# Substitutions in a minibinder designed against pseudoazurin

An exposed phenylalanine, flanked by a tyrosine and a methionine, marked the site on pseudoazurin, a copper protein from Hyphomicrobiales. Lysines and an arginine bordered this nonpolar patch. All structures and outcomes below were computed by prediction, and binding was never measured.

Target sequence: MLCLAAAHLVTNTGQAEAAEHVIKMLNKGSDGRLMVFAPEFVVAQPGDTVRVVPTDQGHSVETMLGVWPESASPIKGKIGQEMVIALDQEGLYGLRCQPHYFMGMVAVVVVGKPQNLEQAKSVKLTGKPKAAFQKLFAQAAQP

Starting binder sequence: DYYDEMGDELEEIYEILLEGNHSKEVKILFEAMIANMVAYQKVEEKMLMKEEKSEEEEEELEKILKKFRKKQRKLLKKVKKKLKQ

Modelled complex:
Amino acid sequence: MLCLAAAHLVTNTGQAEAAEHVIKMLNKGSDGRLMVFAPEFVVAQPGDTVRVVPTDQGHSVETMLGVWPESASPIKGKIGQEMVIALDQEGLYGLRCQPHYFMGMVAVVVVGKPQNLEQAKSVKLTGKPKAAFQKLFAQAAQP
Amino acid sequence: DYYDEMGDELEEIYEILLEGNHSKEVKILFEAMIANMVAYQKVEEKMLMKEEKSEEEEEELEKILKKFRKKQRKLLKKVKKKLKQ
Repeated sequence: MLCLAAAHLVTNTGQAEAAEHVIKMLNKGSDGRLMVFAPEFVVAQPGDTVRVVPTDQGHSVETMLGVWPESASPIKGKIGQEMVIALDQEGLYGLRCQPHYFMGMVAVVVVGKPQNLEQAKSVKLTGKPKAAFQKLFAQAAQP
Repeated sequence: DYYDEMGDELEEIYEILLEGNHSKEVKILFEAMIANMVAYQKVEEKMLMKEEKSEEEEEELEKILKKFRKKQRKLLKKVKKKLKQ
């Protein structure tokens, strides 16, 4: 009966501070690529947030259709809008910049286990977005 | 494919426009190109989400996509011409 008497410390900030990840929306990345999220690949834990910052003008961030955990609410930011995304649900989150999608302006955030990775890979993609997501999905598949 | 073609074309134009010297006319035409690609994306995504489409529905959607592609090519020609002047 007393084996559960383990001391549970209640700290003055007992909630672990959620890590905030920052993704910048840029006209040109450090590698010379145009119209990019930087970084384009983020590993996070449930409870974290990601803040997508309009460092350069003319960009937005929104949910990539079919590349999002089913249990997570989608997002759709306006051009120039800073967005804060709650990463409460495990899975693979695909982000895109709507005006620059055809140039491959996408990102992936992996929260815990990317259980929807195979479903995400099944989304029909073409062009530069296809190449960009294929690279990011391969990265998400690595241990 | 159309996304690869337009991605390359718009990337080339963006590189020019980021160097800073461009007319209001070029900016307006380029914004119209972006809006046209966004509209194209929305139509295409609605097609892909529909589980069942009749032959008539598929024909109508393809006609709509063709109109967007034709408009885009006209806009692209205008922008390229203005950038060379």

The 85-residue binder met the target with two helices. Helix 1 lay across target F102, M103, L34 and K128, while helix 2 reached target R96, Q98, P99 and Y101. Each mutant carried two substitutions in the binder and was compared with the parent, the best design at that point.

1. Y3V and L10I altered helix 1, where Y3 rested on target Y101 and F102, and L10 on target M103. The pair was predicted to be tolerated but brought no gain, so the parent was kept. V3 only grazed F102, whereas I10 touched both F102 and M103, possibly offsetting the loss of the ring.

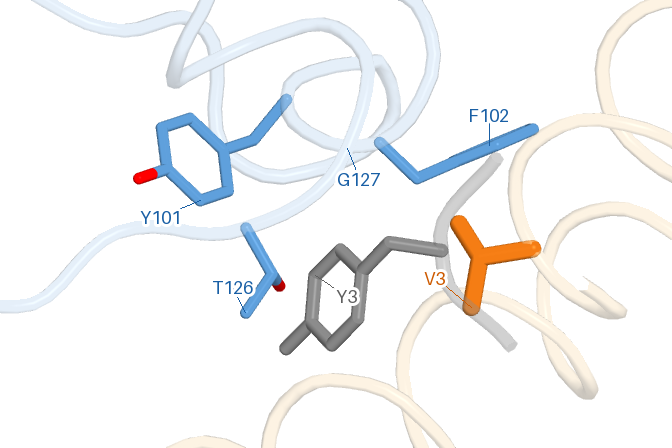
Y3V is shown with the old side chain in gray, the new one in orange and target Y101, F102, T126 and G127 in blue. Only one of the repeated predictions is pictured each time, with dashes for its possible hydrogen bonds; some don't hold up in repeat predictions, and the text doesn't count them.

2. Y3I replaced the same tyrosine, and E45W replaced a helix 2 glutamate that touched target L65 and formed a salt bridge with target R96. Predicted affinity was essentially unchanged, and the parent stayed. I3 retained target F102 and W45 retained L65. Neither the tyrosine nor the salt bridge appeared indispensable when nonpolar contact remained.

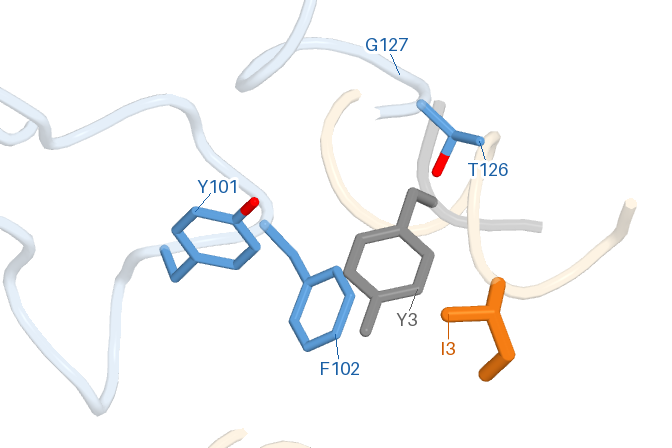
Y3I is shown beside target Y101, F102, T126 and G127.

3. In E15D with L18E, the original side chains lay against target L34 and N27, respectively. Predicted affinity decreased. D15 scarcely reached L34, and E18 found no stable partner. Aspartate keeps the charge of glutamate but is one methylene shorter, so lost packing at either position was a plausible cause.

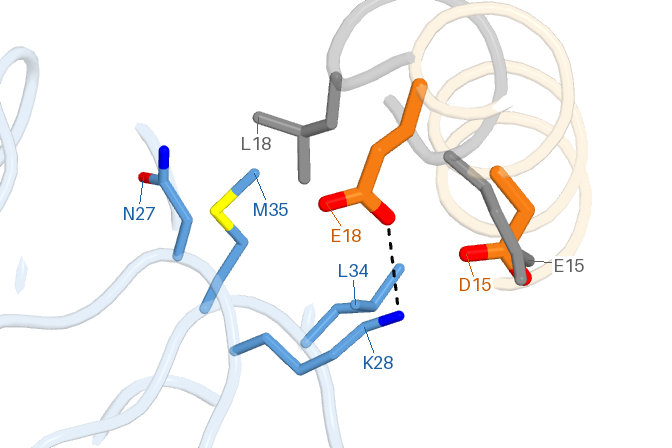
L18E and E15D are shown with target N27, K28, L34 and M35.

4. L18Y enlarged the leucine beside target N27, and E45R reversed the charge that paired with target R96. This mutant was predicted to be damaging. Y18 leaned on target K28, while R45 kept target L65 but put a positive charge near R96, and binder M49 lost L65. Repulsion probably contributed, although its effect was not isolated.

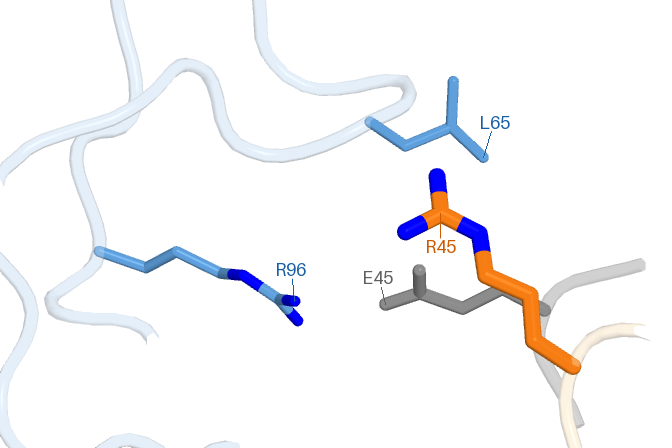
E45R is shown with target L65 and R96.

5. L10W and E11D changed two residues touching target M103, with E11 also contacting target L34 and pairing with target K128. A decrease in predicted affinity followed. W10 lay against target F102, and D11 kept L34 and the salt bridge. Neither reached M103, and uncovering that methionine may have outweighed contacts gained elsewhere.

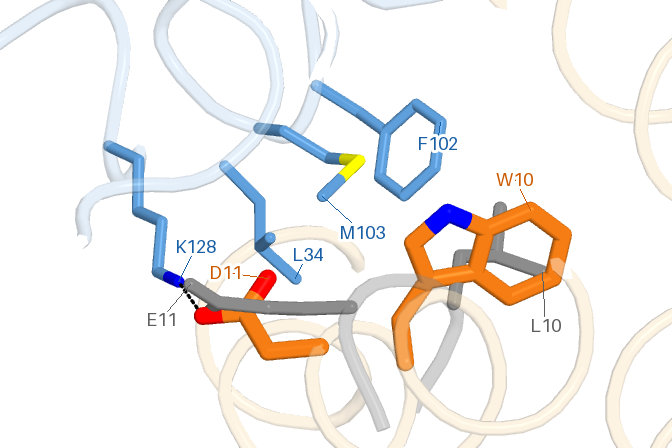
E11D and L10W are shown with target L34, F102, M103 and K128.

6. D8A removed an acid paired with target K128, and E15D shortened the side chain on target L34. Predicted affinity decreased sharply. Both new residues made only marginal contact with those partners. The loss exceeded that of the earlier E15D mutant, suggesting that the D8 salt bridge was valuable.

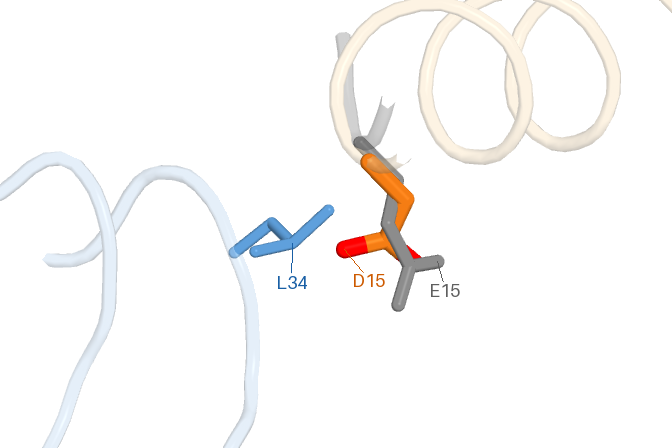
E15D is shown beside target L34.

7. D1G changed the binder's first residue, which brushed target T126 and G127, while Q41A truncated a helix 2 side chain lying on target Y101. Together they were predicted to be damaging. Neither replacement held a steady target contact. Lost packing against the Y101 ring seemed the likelier cause, since D1 had touched so little.

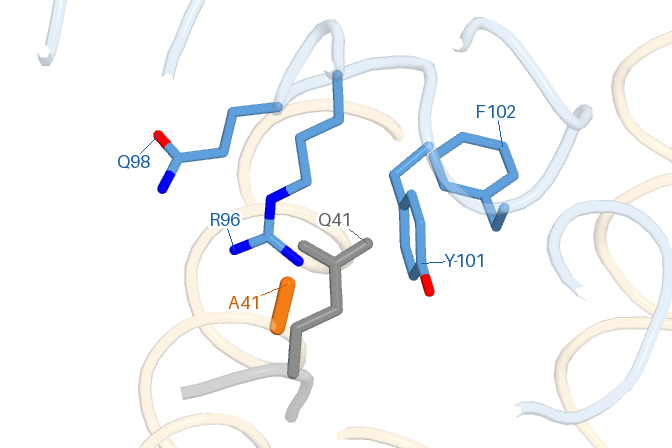
Q41A is shown with target R96, Q98, Y101 and F102.

8. D4G and E11R replaced two acids near target K128. D4 had contacted target G127 and hydrogen-bonded to the K128 backbone, while E11 had paired with the lysine's side chain. The combination was predicted to be severely damaging. G4 lost the hydrogen bond, and R11 left target L34 and brought like charge close to K128. Either change could have been responsible, and glycine may also have loosened the helix.

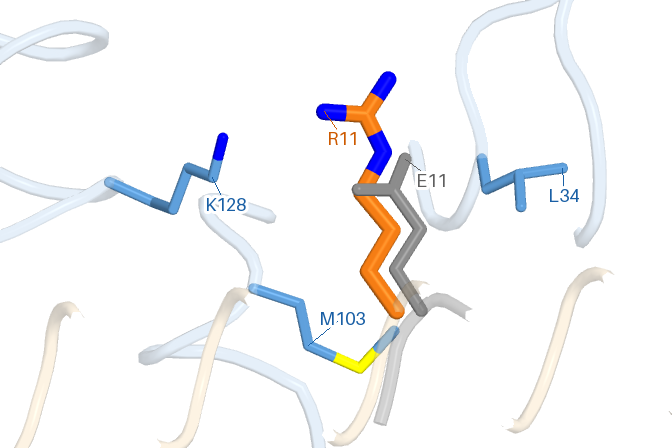
E11R is shown with target L34, M103 and K128.

9. D1N neutralized the terminal aspartate near target T126 and G127, and V38T placed a hydroxyl where valine met target Q98. Predicted affinity decreased. Both residues kept their partners, so the contacts offered no clear explanation, although threonine is more polar than valine and may have suited the interface less well.

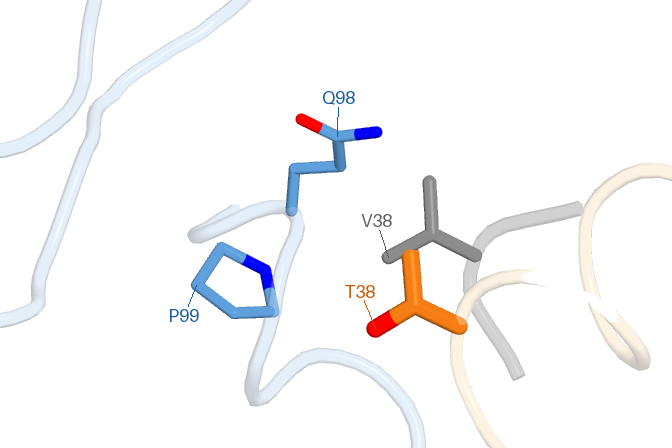
V38T is shown beside target Q98 and P99.

10. G7A added a methyl group where glycine had hardly reached target F102, M103 and K128, and L18F replaced the leucine on target N27. The mutant was predicted to be advantageous and became the parent. A7 packed against all three neighbors, and F18 against target K28. Binder E15 gained a salt bridge to K28, while binder E11 lost its bridge to K128. Alanine plausibly filled a small gap and steadied the helix, though F18 may have shared the credit.

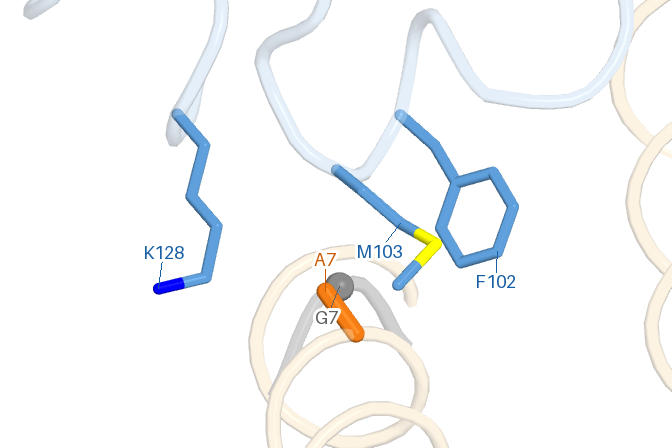
G7A is shown with target F102, M103 and K128.

11. F18L restored leucine in place of the ring on target K28, and E44L replaced a helix 2 glutamate with no stable target contact. Predicted affinity increased, and both substitutions were carried forward alongside A7. L18 made no lasting contact, but L44 met target T126, and binder Y3 gained target G127 and P129. Closer packing around this stretch of the target was the likely benefit.

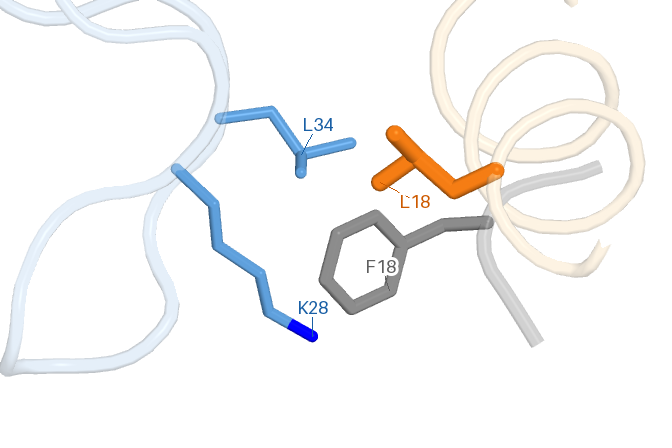
F18L is shown beside target K28 and L34.

12. M37A and E45D shortened the methionine on target F102 and the glutamate paired with target R96. The decrease in predicted affinity was large. Both contacts survived, but binder L44 lost target T126 and binder Y3 lost target G127. The shorter side chains may have shifted the binder away from that loop, and alanine offered less surface to F102.

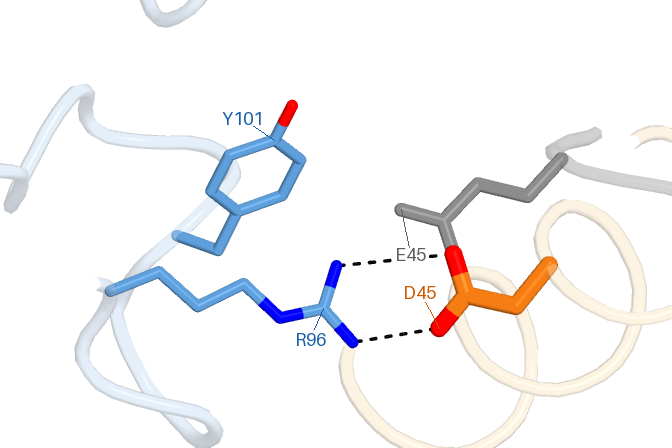
E45D is shown with target R96 and Y101.

13. E15R reversed the charge of a residue that paired with target K28 and touched target L34, while K53L changed a loop residue with no steady partner. Predicted affinity held level, and the parent was retained. R15 gave up the salt bridge but kept L34, and L53 remained uninvolved. Packing may have mattered more than charge at position 15, although a new bridge from binder E51 to target K124 could have compensated.

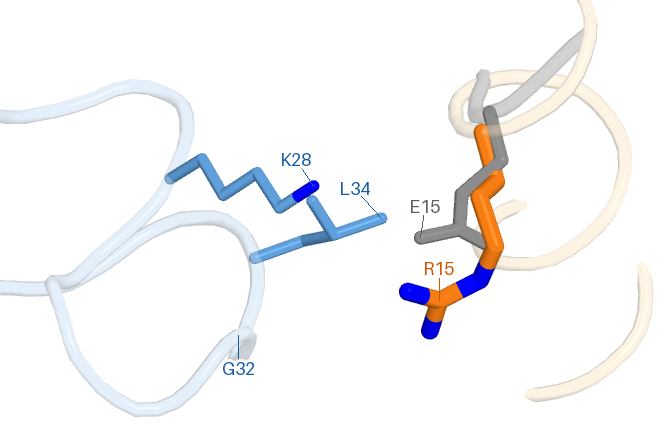
E15R is shown with target K28, G32 and L34.

14. A7E replaced the alanine against target F102 and K128, and E11H the glutamate lying across target L34 and M103. These substitutions were predicted to be highly damaging. E7 formed a salt bridge with K128 but traded F102 for M103, and H11 kept only L34. Binder D4 lost its hold on target G127 and the K128 backbone, and binder E15 its bridge to target K28. A bulkier residue at position 7 may have displaced the helix.

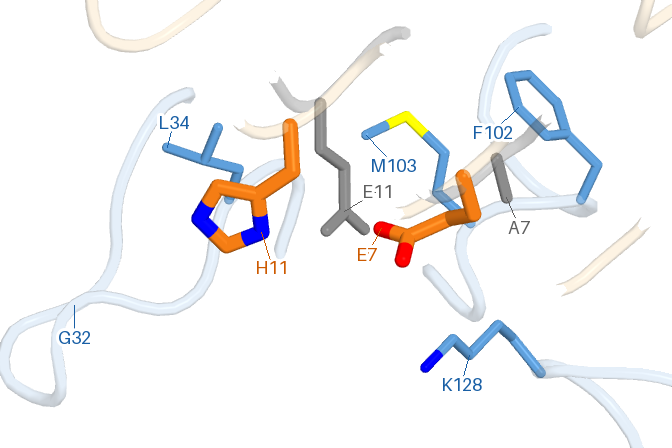
A7E and E11H are shown with target G32, L34, F102, M103 and K128.

15. E11V and Q41V introduced valines where glutamate touched target L34 and M103 and glutamine touched target Y101. The mutant was predicted to be tolerated and did not replace the parent. The valines preserved all three contacts, which implied that these positions served mainly for packing and did not need their polar tips.

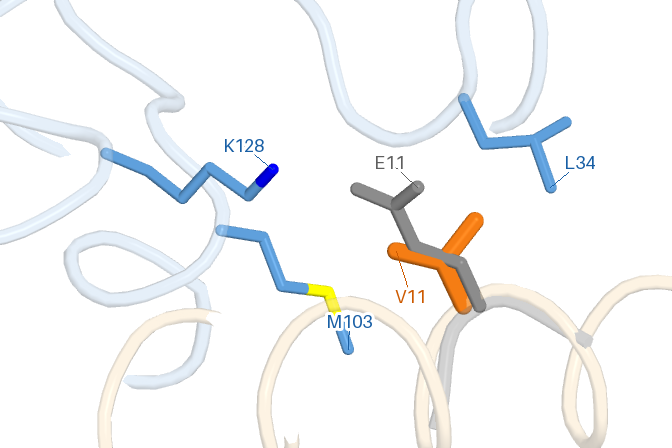
E11V is shown with target L34, M103 and K128.

16. A7G removed the methyl group against target F102 and K128, and E15K replaced the acid contacting target K28 and L34. Predicted affinity decreased. G7 merely brushed F102, and K15 lost the salt bridge and most of its contact with L34. The result was consistent with a benefit from A7, but the lysine, which packed less well than arginine had, could also have contributed.

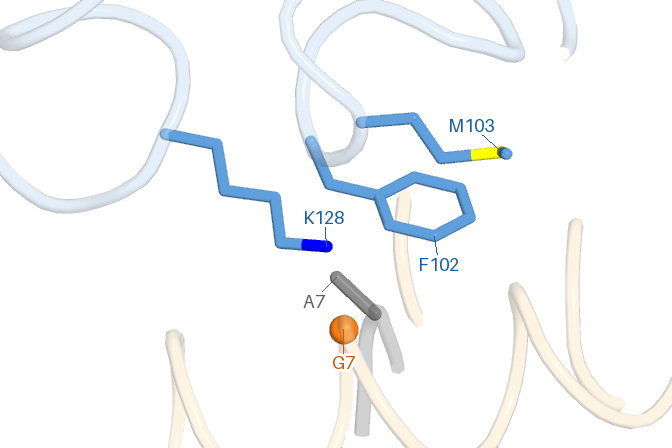
A7G is shown with target F102, M103 and K128.

17. D4E lengthened the aspartate bonded to the backbone of target K128, and M37F replaced the methionine on target F102. Predicted affinity decreased steeply. E4 still touched target G127 but lost the hydrogen bond, while F37 stayed on F102. Binder Y3, A7 and E11 each lost a packing partner. The bond may have required aspartate's shorter reach, or the new ring may have crowded the interface.

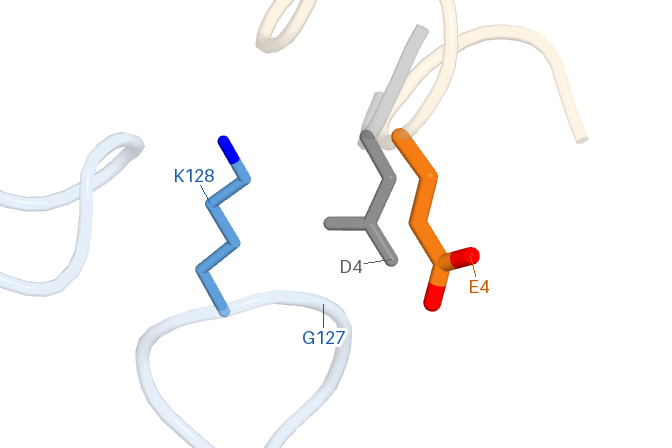
D4E is shown beside target G127 and K128.

The best design was mutant 11, which differed from the start only by G7A and E44L. Its predicted affinity was far higher than that of the starting binder, and its interface was modelled with confidence.

Final binder sequence: DYYDEMADELEEIYEILLEGNHSKEVKILFEAMIANMVAYQKVLEKMLMKEEKSEEEEEELEKILKKFRKKQRKLLKKVKKKLKQ

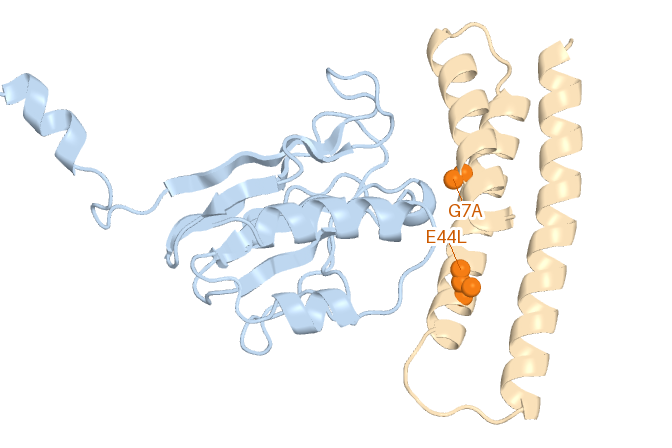
The final complex is shown with the target in pale blue, the binder in pale orange and the side chains that differ from the start as orange spheres.

Overall, the predictions favored a binder that covered target F102, M103 and L34 closely and engaged the stretch from T126 to P129. Because substitutions came in pairs, the preferences at individual positions remained inferences. On binder helix 1, they were aspartate at 4 for the backbone of target K128, an acid at 8 for its side chain, and alanine at 7 against target F102. Binder positions 11 and 15 appeared to need side chains that reached the nonpolar patch more than they needed a negative charge. Positions 3 and 10 accepted branched nonpolar residues, while Y14, on target N27, L34 and M35, was never varied.

On binder helix 2, the predictions favored methionine at 37, valine at 38, a side chain at 41 large enough to reach target Y101, and leucine at 44 against target T126. Glutamate or tryptophan served at 45. The changes to avoid, as modelled, were positive charges facing target K128 or R96, glycine or glutamate at binder positions 4 and 7, loss of the acid at 8, and shortening of the glutamates at 11, 15 or 45 to aspartate.